The target is a DUF3800 domain-containing protein from Thermoproteaceae. Its binding site combines a largely hydrophobic helical surface with a neighbouring patch of strand and loop residues.

Target sequence: MYKSFVIVFIDESGLKDVCNCVALGAVAFASSRGATYLELGRHLVDNIKRMLRIGGELKWRAVKRRGNPEAVIALIEKAAELRYTAFHYKTPEGFLRELEELARDAALAVLDNQLLHGDLRPGFRYVERDSRRTPGIQLADVVAGYYRERLCGGRRVML

Starting sequence of the 90-residue minibinder: SLEETLDELQAQQFDTRAAIRVNEGFIDFGQDFFGERIKKNAGDKKLVKKLKKEKKDNKKDGQAKQKALKKRNAELTAAIAATKAAIAAQ

The helical part of the site comprises target H43, L44, N47, I48, R50, M51, L52, A71, V72, L75, K78 and A79. The target's A30 and S31 lie in a strand, and its Y2, S4, S32 and N68 in loops. All structures and binding effects here are predicted by computation, not measured in a laboratory. Each design mutates the parent sequence, meaning the best binder so far, and is compared with it.

We begin with D to K at position 7, in the binder's first helix, where the aspartate only grazes target Y2. Predicted affinity turns out essentially unchanged. The lysine grazes Y2 too, so charge probably matters little at this peripheral position. The parent keeps D7.

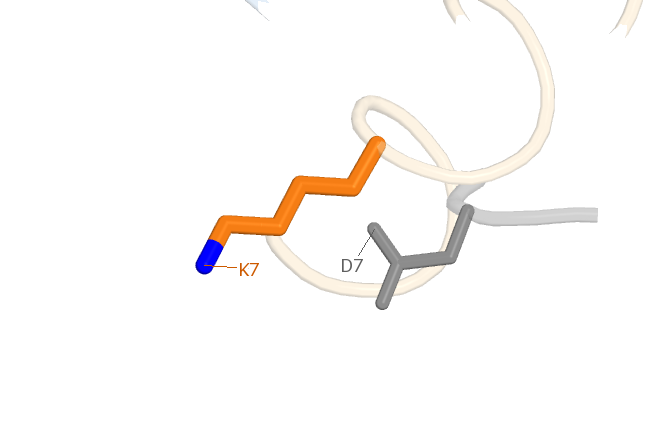
D to K at position 7, with the old side chain gray and the new one orange; target residues, blue in close-ups, are too distant to appear here. In every panel, a dashed line is a polar contact in that particular model; some don't hold up in repeat predictions, and the text doesn't count them.

The next design pairs F to K at position 14 with D to L at position 15. In the parent's first helix, F14 rests against target Y2, S4 and A30, while D15 hydrogen-bonds to target S32. The change seems to hurt predicted binding badly. The variant cannot be placed reliably on the target, so its contacts are unknown. Losing both a ring and a hydrogen-bonding group is a plausible cause, but their effects cannot be separated.

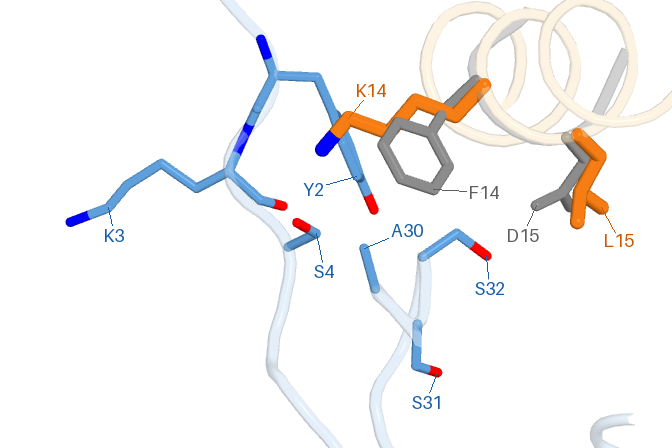
F to K at position 14 and D to L at position 15, overlaid on the parent's pose, with target Y2, K3, S4, A30, S31 and S32.

Further along the same helix comes D to V at position 32, where the aspartate has no lasting contact with the target. Modelled binding after this mutation is stronger. The valine brushes target N68 and A71. Elsewhere, binder F14 gains target S31 and binder R37 hydrogen-bonds to the backbone of target R66, while binder E8 loses its salt bridge to target R33 and binder F29 loses target L52. A small nonpolar group probably suits this hydrophobic edge better than a carboxylate. V32 is carried forward.

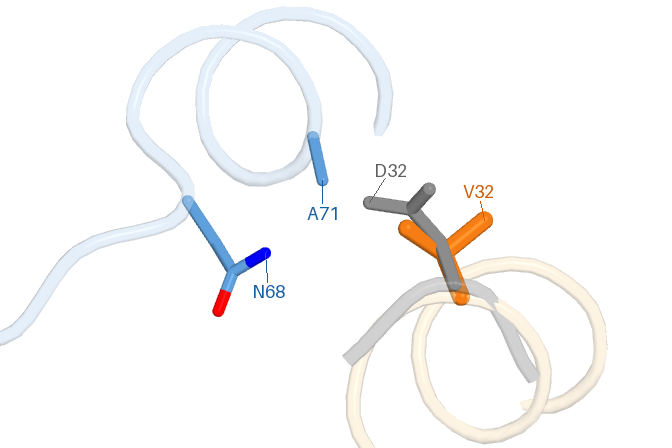
D to V at position 32, with target N68 and A71.

Now take F to L at position 26 together with N to W at position 58. Binder F26 lies against target H43, L44, N47 and L75, whereas N58, in the binder's second helix, has no consistent partner. Predicted binding of the target improves. L26 keeps those contacts except L44, and W58 reaches target R50 and M51. Binder E24 loses a salt bridge to target K78, and binder R37 gives up its backbone hydrogen bond and approaches the like-charged target R53. The added packing may outweigh these costs, though neither mutation can be credited alone. Both enter the parent sequence.

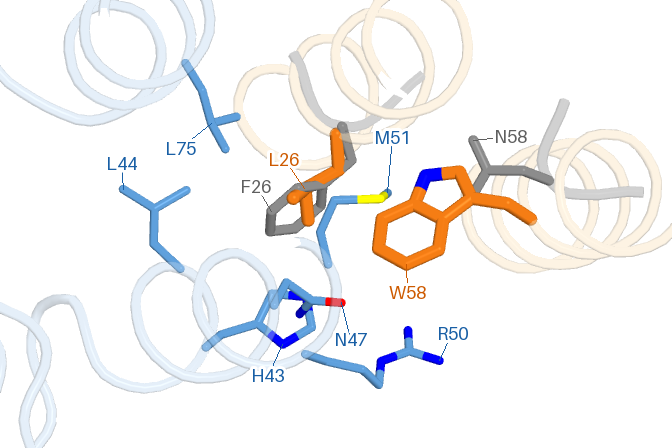
F to L at position 26 and N to W at position 58, with target H43, L44, N47, R50, M51 and L75.

Another design combines F to K at position 14 with D to E at position 15. In this parent, F14 contacts target Y2, S4, A30, S31 and S32, and D15 hydrogen-bonds to S32. Computed binding strength seems far lower than for the parent sequence. E15 preserves the hydrogen bond, but K14 only skims Y2 and S4. This points to the lost ring as the likelier cause, although the lysine is not tested alone.

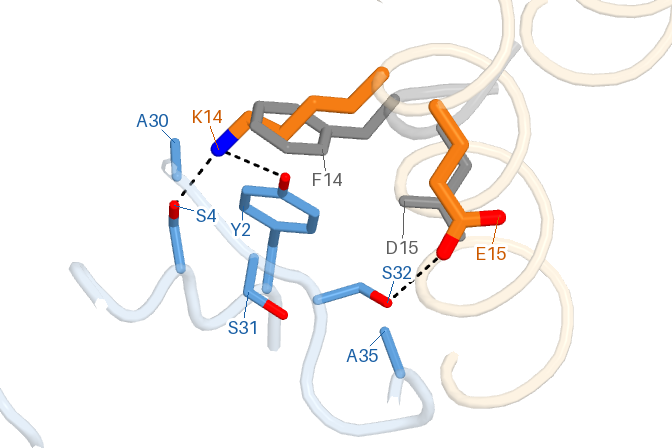
F to K at position 14 and D to E at position 15, with target Y2, S4, A30, S31, S32 and A35.

Consider F to E at position 29, where the first helix sets a ring among target M51, A71, V72 and L75. Predicted affinity turns out much lower. Of these partners, glutamate keeps only L75, and binder F34 also loses M51. New contacts from binder V22 to target L44 and binder K65 to target H43 do not compensate. Stripping water from a charge is costly, and this nonpolar surface probably offers little in return.

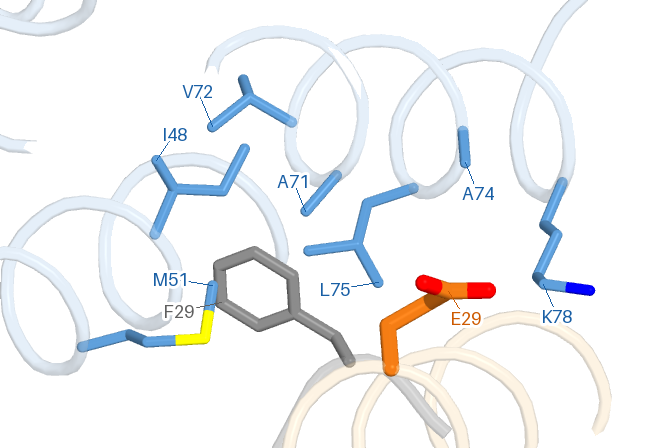
F to E at position 29, with target I48, M51, A71, V72, A74, L75 and K78.

One helical turn away is F to V at position 33, replacing a ring that leans on target M51 and L52. In the model, the change seems to help. V33 contacts target M51 and N68, and binder V32 settles against target A71, although binder E36 loses a hydrogen bond to N68. The smaller side chain may let this stretch of helix sit more snugly. V33 joins the parent sequence.

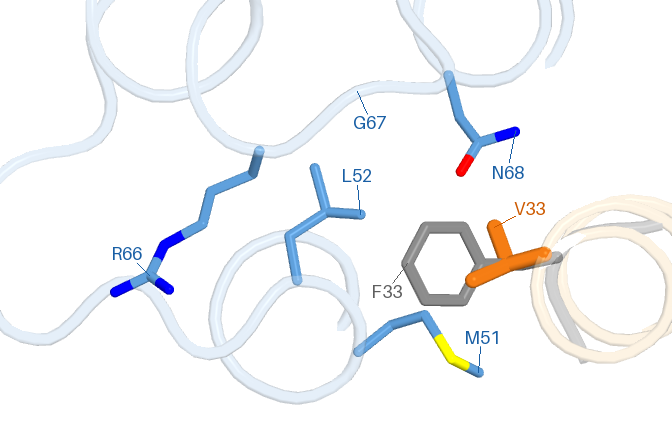
F to V at position 33, with target M51, L52, R66, G67 and N68.

Next is F to I at position 14, whose ring now covers target Y2, S4, A30 and S32. Binding after this mutation is predicted to be weaker. Isoleucine retains only Y2, and binder L26 loses target H43. Hydrophobicity alone appears insufficient here, since a short, branched side chain does not span the patch as the flat ring does.

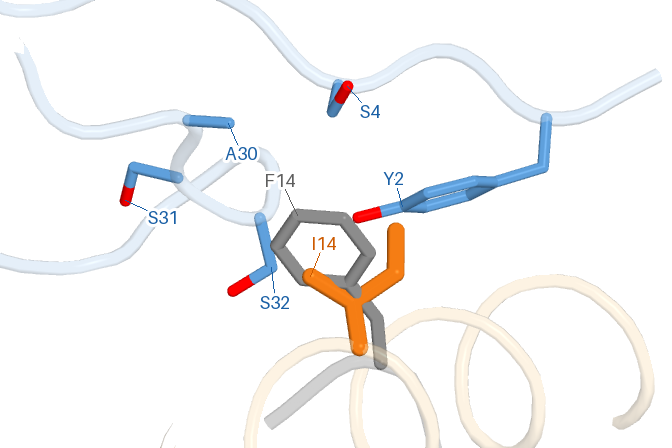
F to I at position 14, with target Y2, S4, A30, S31 and S32.

The following design joins F to Q at position 14 with V to S at position 33. The parent's F14 touches target Y2, S4, A30 and S32, and its V33 touches target M51 and N68. Modelled binding deteriorates. Q14 makes only glancing contact with Y2, S4 and S32, whereas S33 keeps M51 and hydrogen-bonds to N68. The contacts suggest that the loss arises at position 14, but the pairing leaves the serine's own effect unknown.

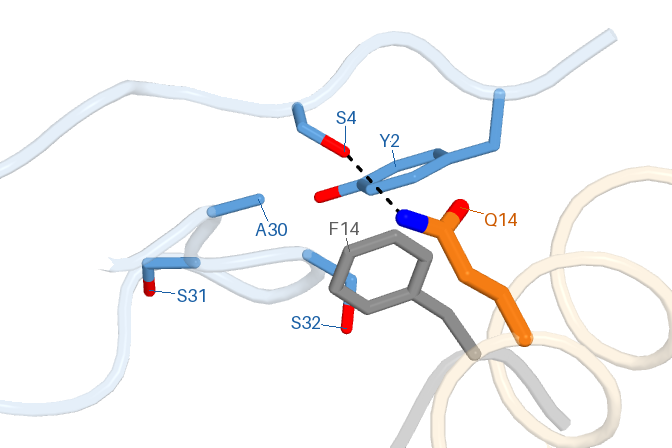
F to Q at position 14, with target Y2, S4, A30, S31 and S32.

With L to G at position 26, the residue replaced sits against target H43, N47 and L75. Predicted binding strength seems lower than for the parent sequence. Glycine scarcely reaches L75, binder F29 loses target L52, and binder V32 loses target A71. Removing the side chain probably leaves a gap, and glycine's flexibility may also loosen the helix.

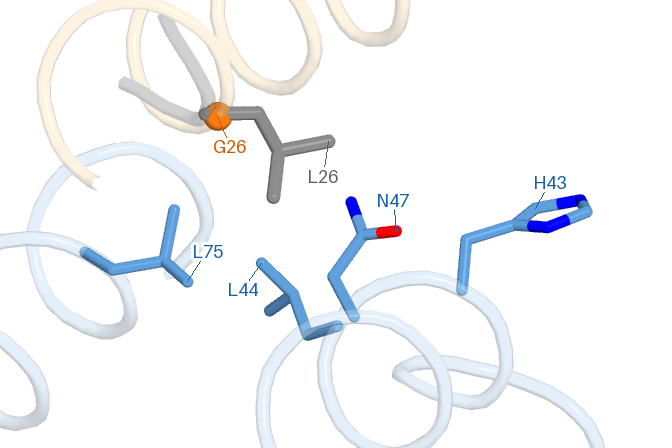
L to G at position 26, with target H43, L44, N47 and L75.

Early in the first helix, A to V at position 11 alters a residue in contact with target Y2. Computed affinity turns out about the same. Valine meets the same tyrosine and finds no new partner, so its extra bulk seems to be tolerated without benefit. The parent keeps A11.

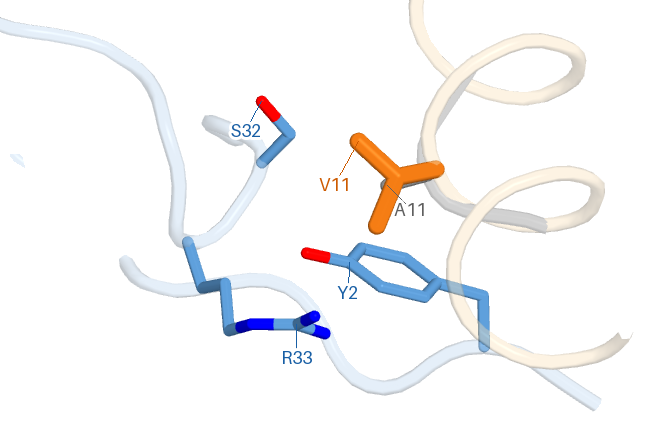
A to V at position 11, with target Y2, S32 and R33.

Now consider F to I at position 29, where the parent's ring touches target I48, M51, L52, A71, V72 and L75. The change seems to hurt predicted binding. Isoleucine holds A71, V72 and L75 but lets go of the rest. Binder L26 and V32 lose target H43 and A71 respectively, while binder E36 regains its hydrogen bond to target N68. Isoleucine has suitable chemistry but probably lacks the reach to bridge this surface.

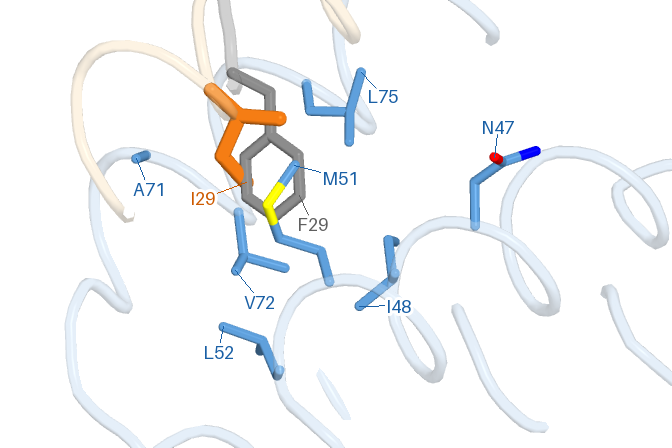
F to I at position 29, with target N47, I48, M51, L52, A71, V72 and L75.

F to Y at position 29 replaces the same ring, with the same target neighbours. Expected binding after this mutation is much the same, and the parent keeps F29. Tyrosine contacts target M51, A71, V72 and L75, and the shifts elsewhere match those seen with isoleucine. The comparison suggests that an aromatic ring extending to M51 matters more than contact with I48 or L52.

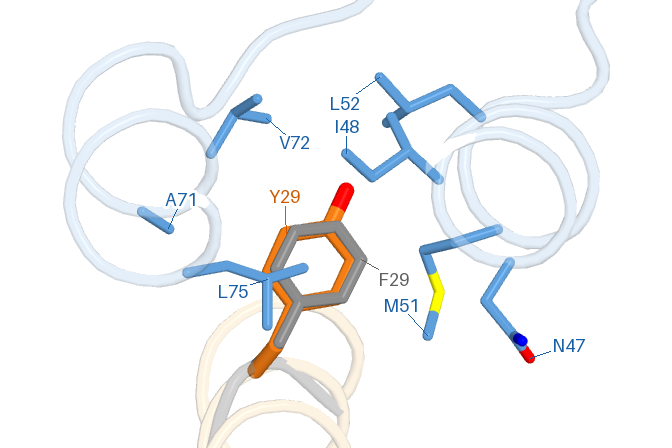
F to Y at position 29, with target N47, I48, M51, L52, A71, V72 and L75.

D to L at position 7 returns to the aspartate that brushes target Y2. Predicted binding remains comparable, so D7 stays. Leucine's contact with Y2 is just as faint. Acidic, basic and nonpolar residues all fare alike here, probably because none really engages the target.

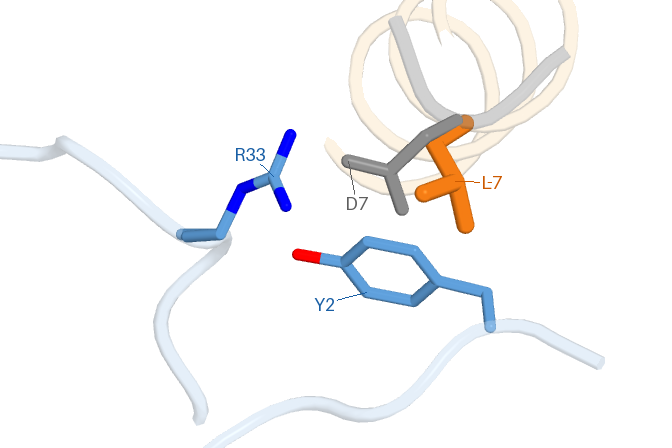
D to L at position 7, with target Y2 and R33.

On the second helix, W to H at position 58 exchanges a side chain lying against target R50 and M51. Modelled binding strength seems level with the parent sequence, which keeps W58. Histidine retains M51 but not R50. A smaller ring apparently suffices, and the R50 contact may contribute little.

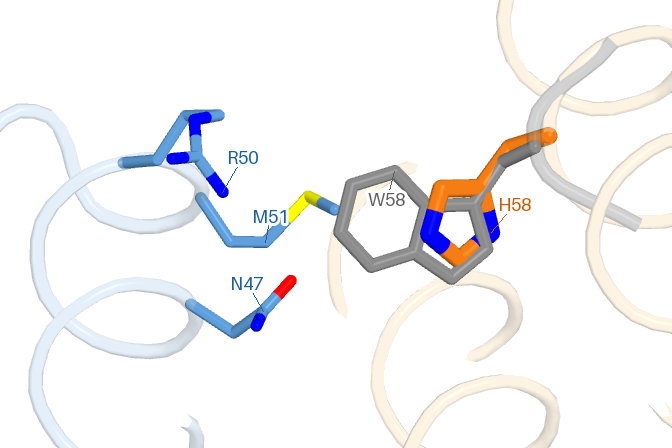
W to H at position 58, with target N47, R50 and M51.

A to I at position 11 revisits the alanine that rests on target Y2. Predicted affinity turns out essentially unchanged, and A11 stays. Like valine, isoleucine contacts only Y2, which suggests spare room at this position but little more to grip.

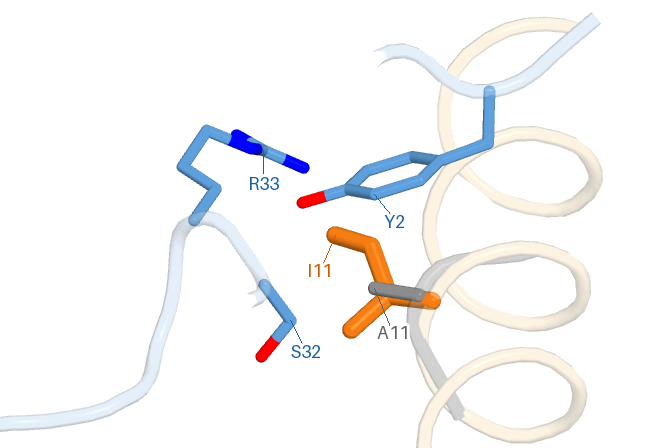
A to I at position 11, with target Y2, S32 and R33.

The best design overall carries D to V at position 32, F to L at position 26, N to W at position 58 and F to V at position 33. It is predicted to bind far better than the starting sequence, and its interface is modelled with confidence.

Final sequence: SLEETLDELQAQQFDTRAAIRVNEGLIDFGQVVFGERIKKNAGDKKLVKKLKKEKKDWKKDGQAKQKALKKRNAELTAAIAATKAAIAAQ

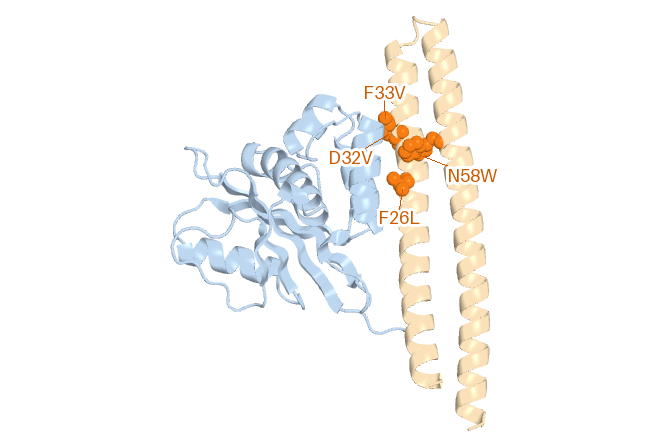
The whole final complex, with the target pale blue, the binder pale orange and the side chains that differ from the start as orange spheres.

For this target, the predictions favor a binder helix with two aromatic anchors. At position 14, phenylalanine spreads across target Y2, S4, A30 and S32, with a hydrogen bond from binder D15 to S32 alongside. At position 29, phenylalanine or tyrosine links target M51 to A71, V72 and L75.

Around these anchors, the predictions favor moderate nonpolar side chains, with leucine at binder position 26 and valine at 32 and 33. Tryptophan and histidine serve about equally at 58, where the second helix meets target M51. Binder positions 7 and 11 tolerate the substitutions tried without gaining from them. The choices to avoid, by the same predictions, are nonaromatic residues at either anchor, especially charged ones, along with glycine at 26, aspartate at 32 and a bulky phenylalanine at 33.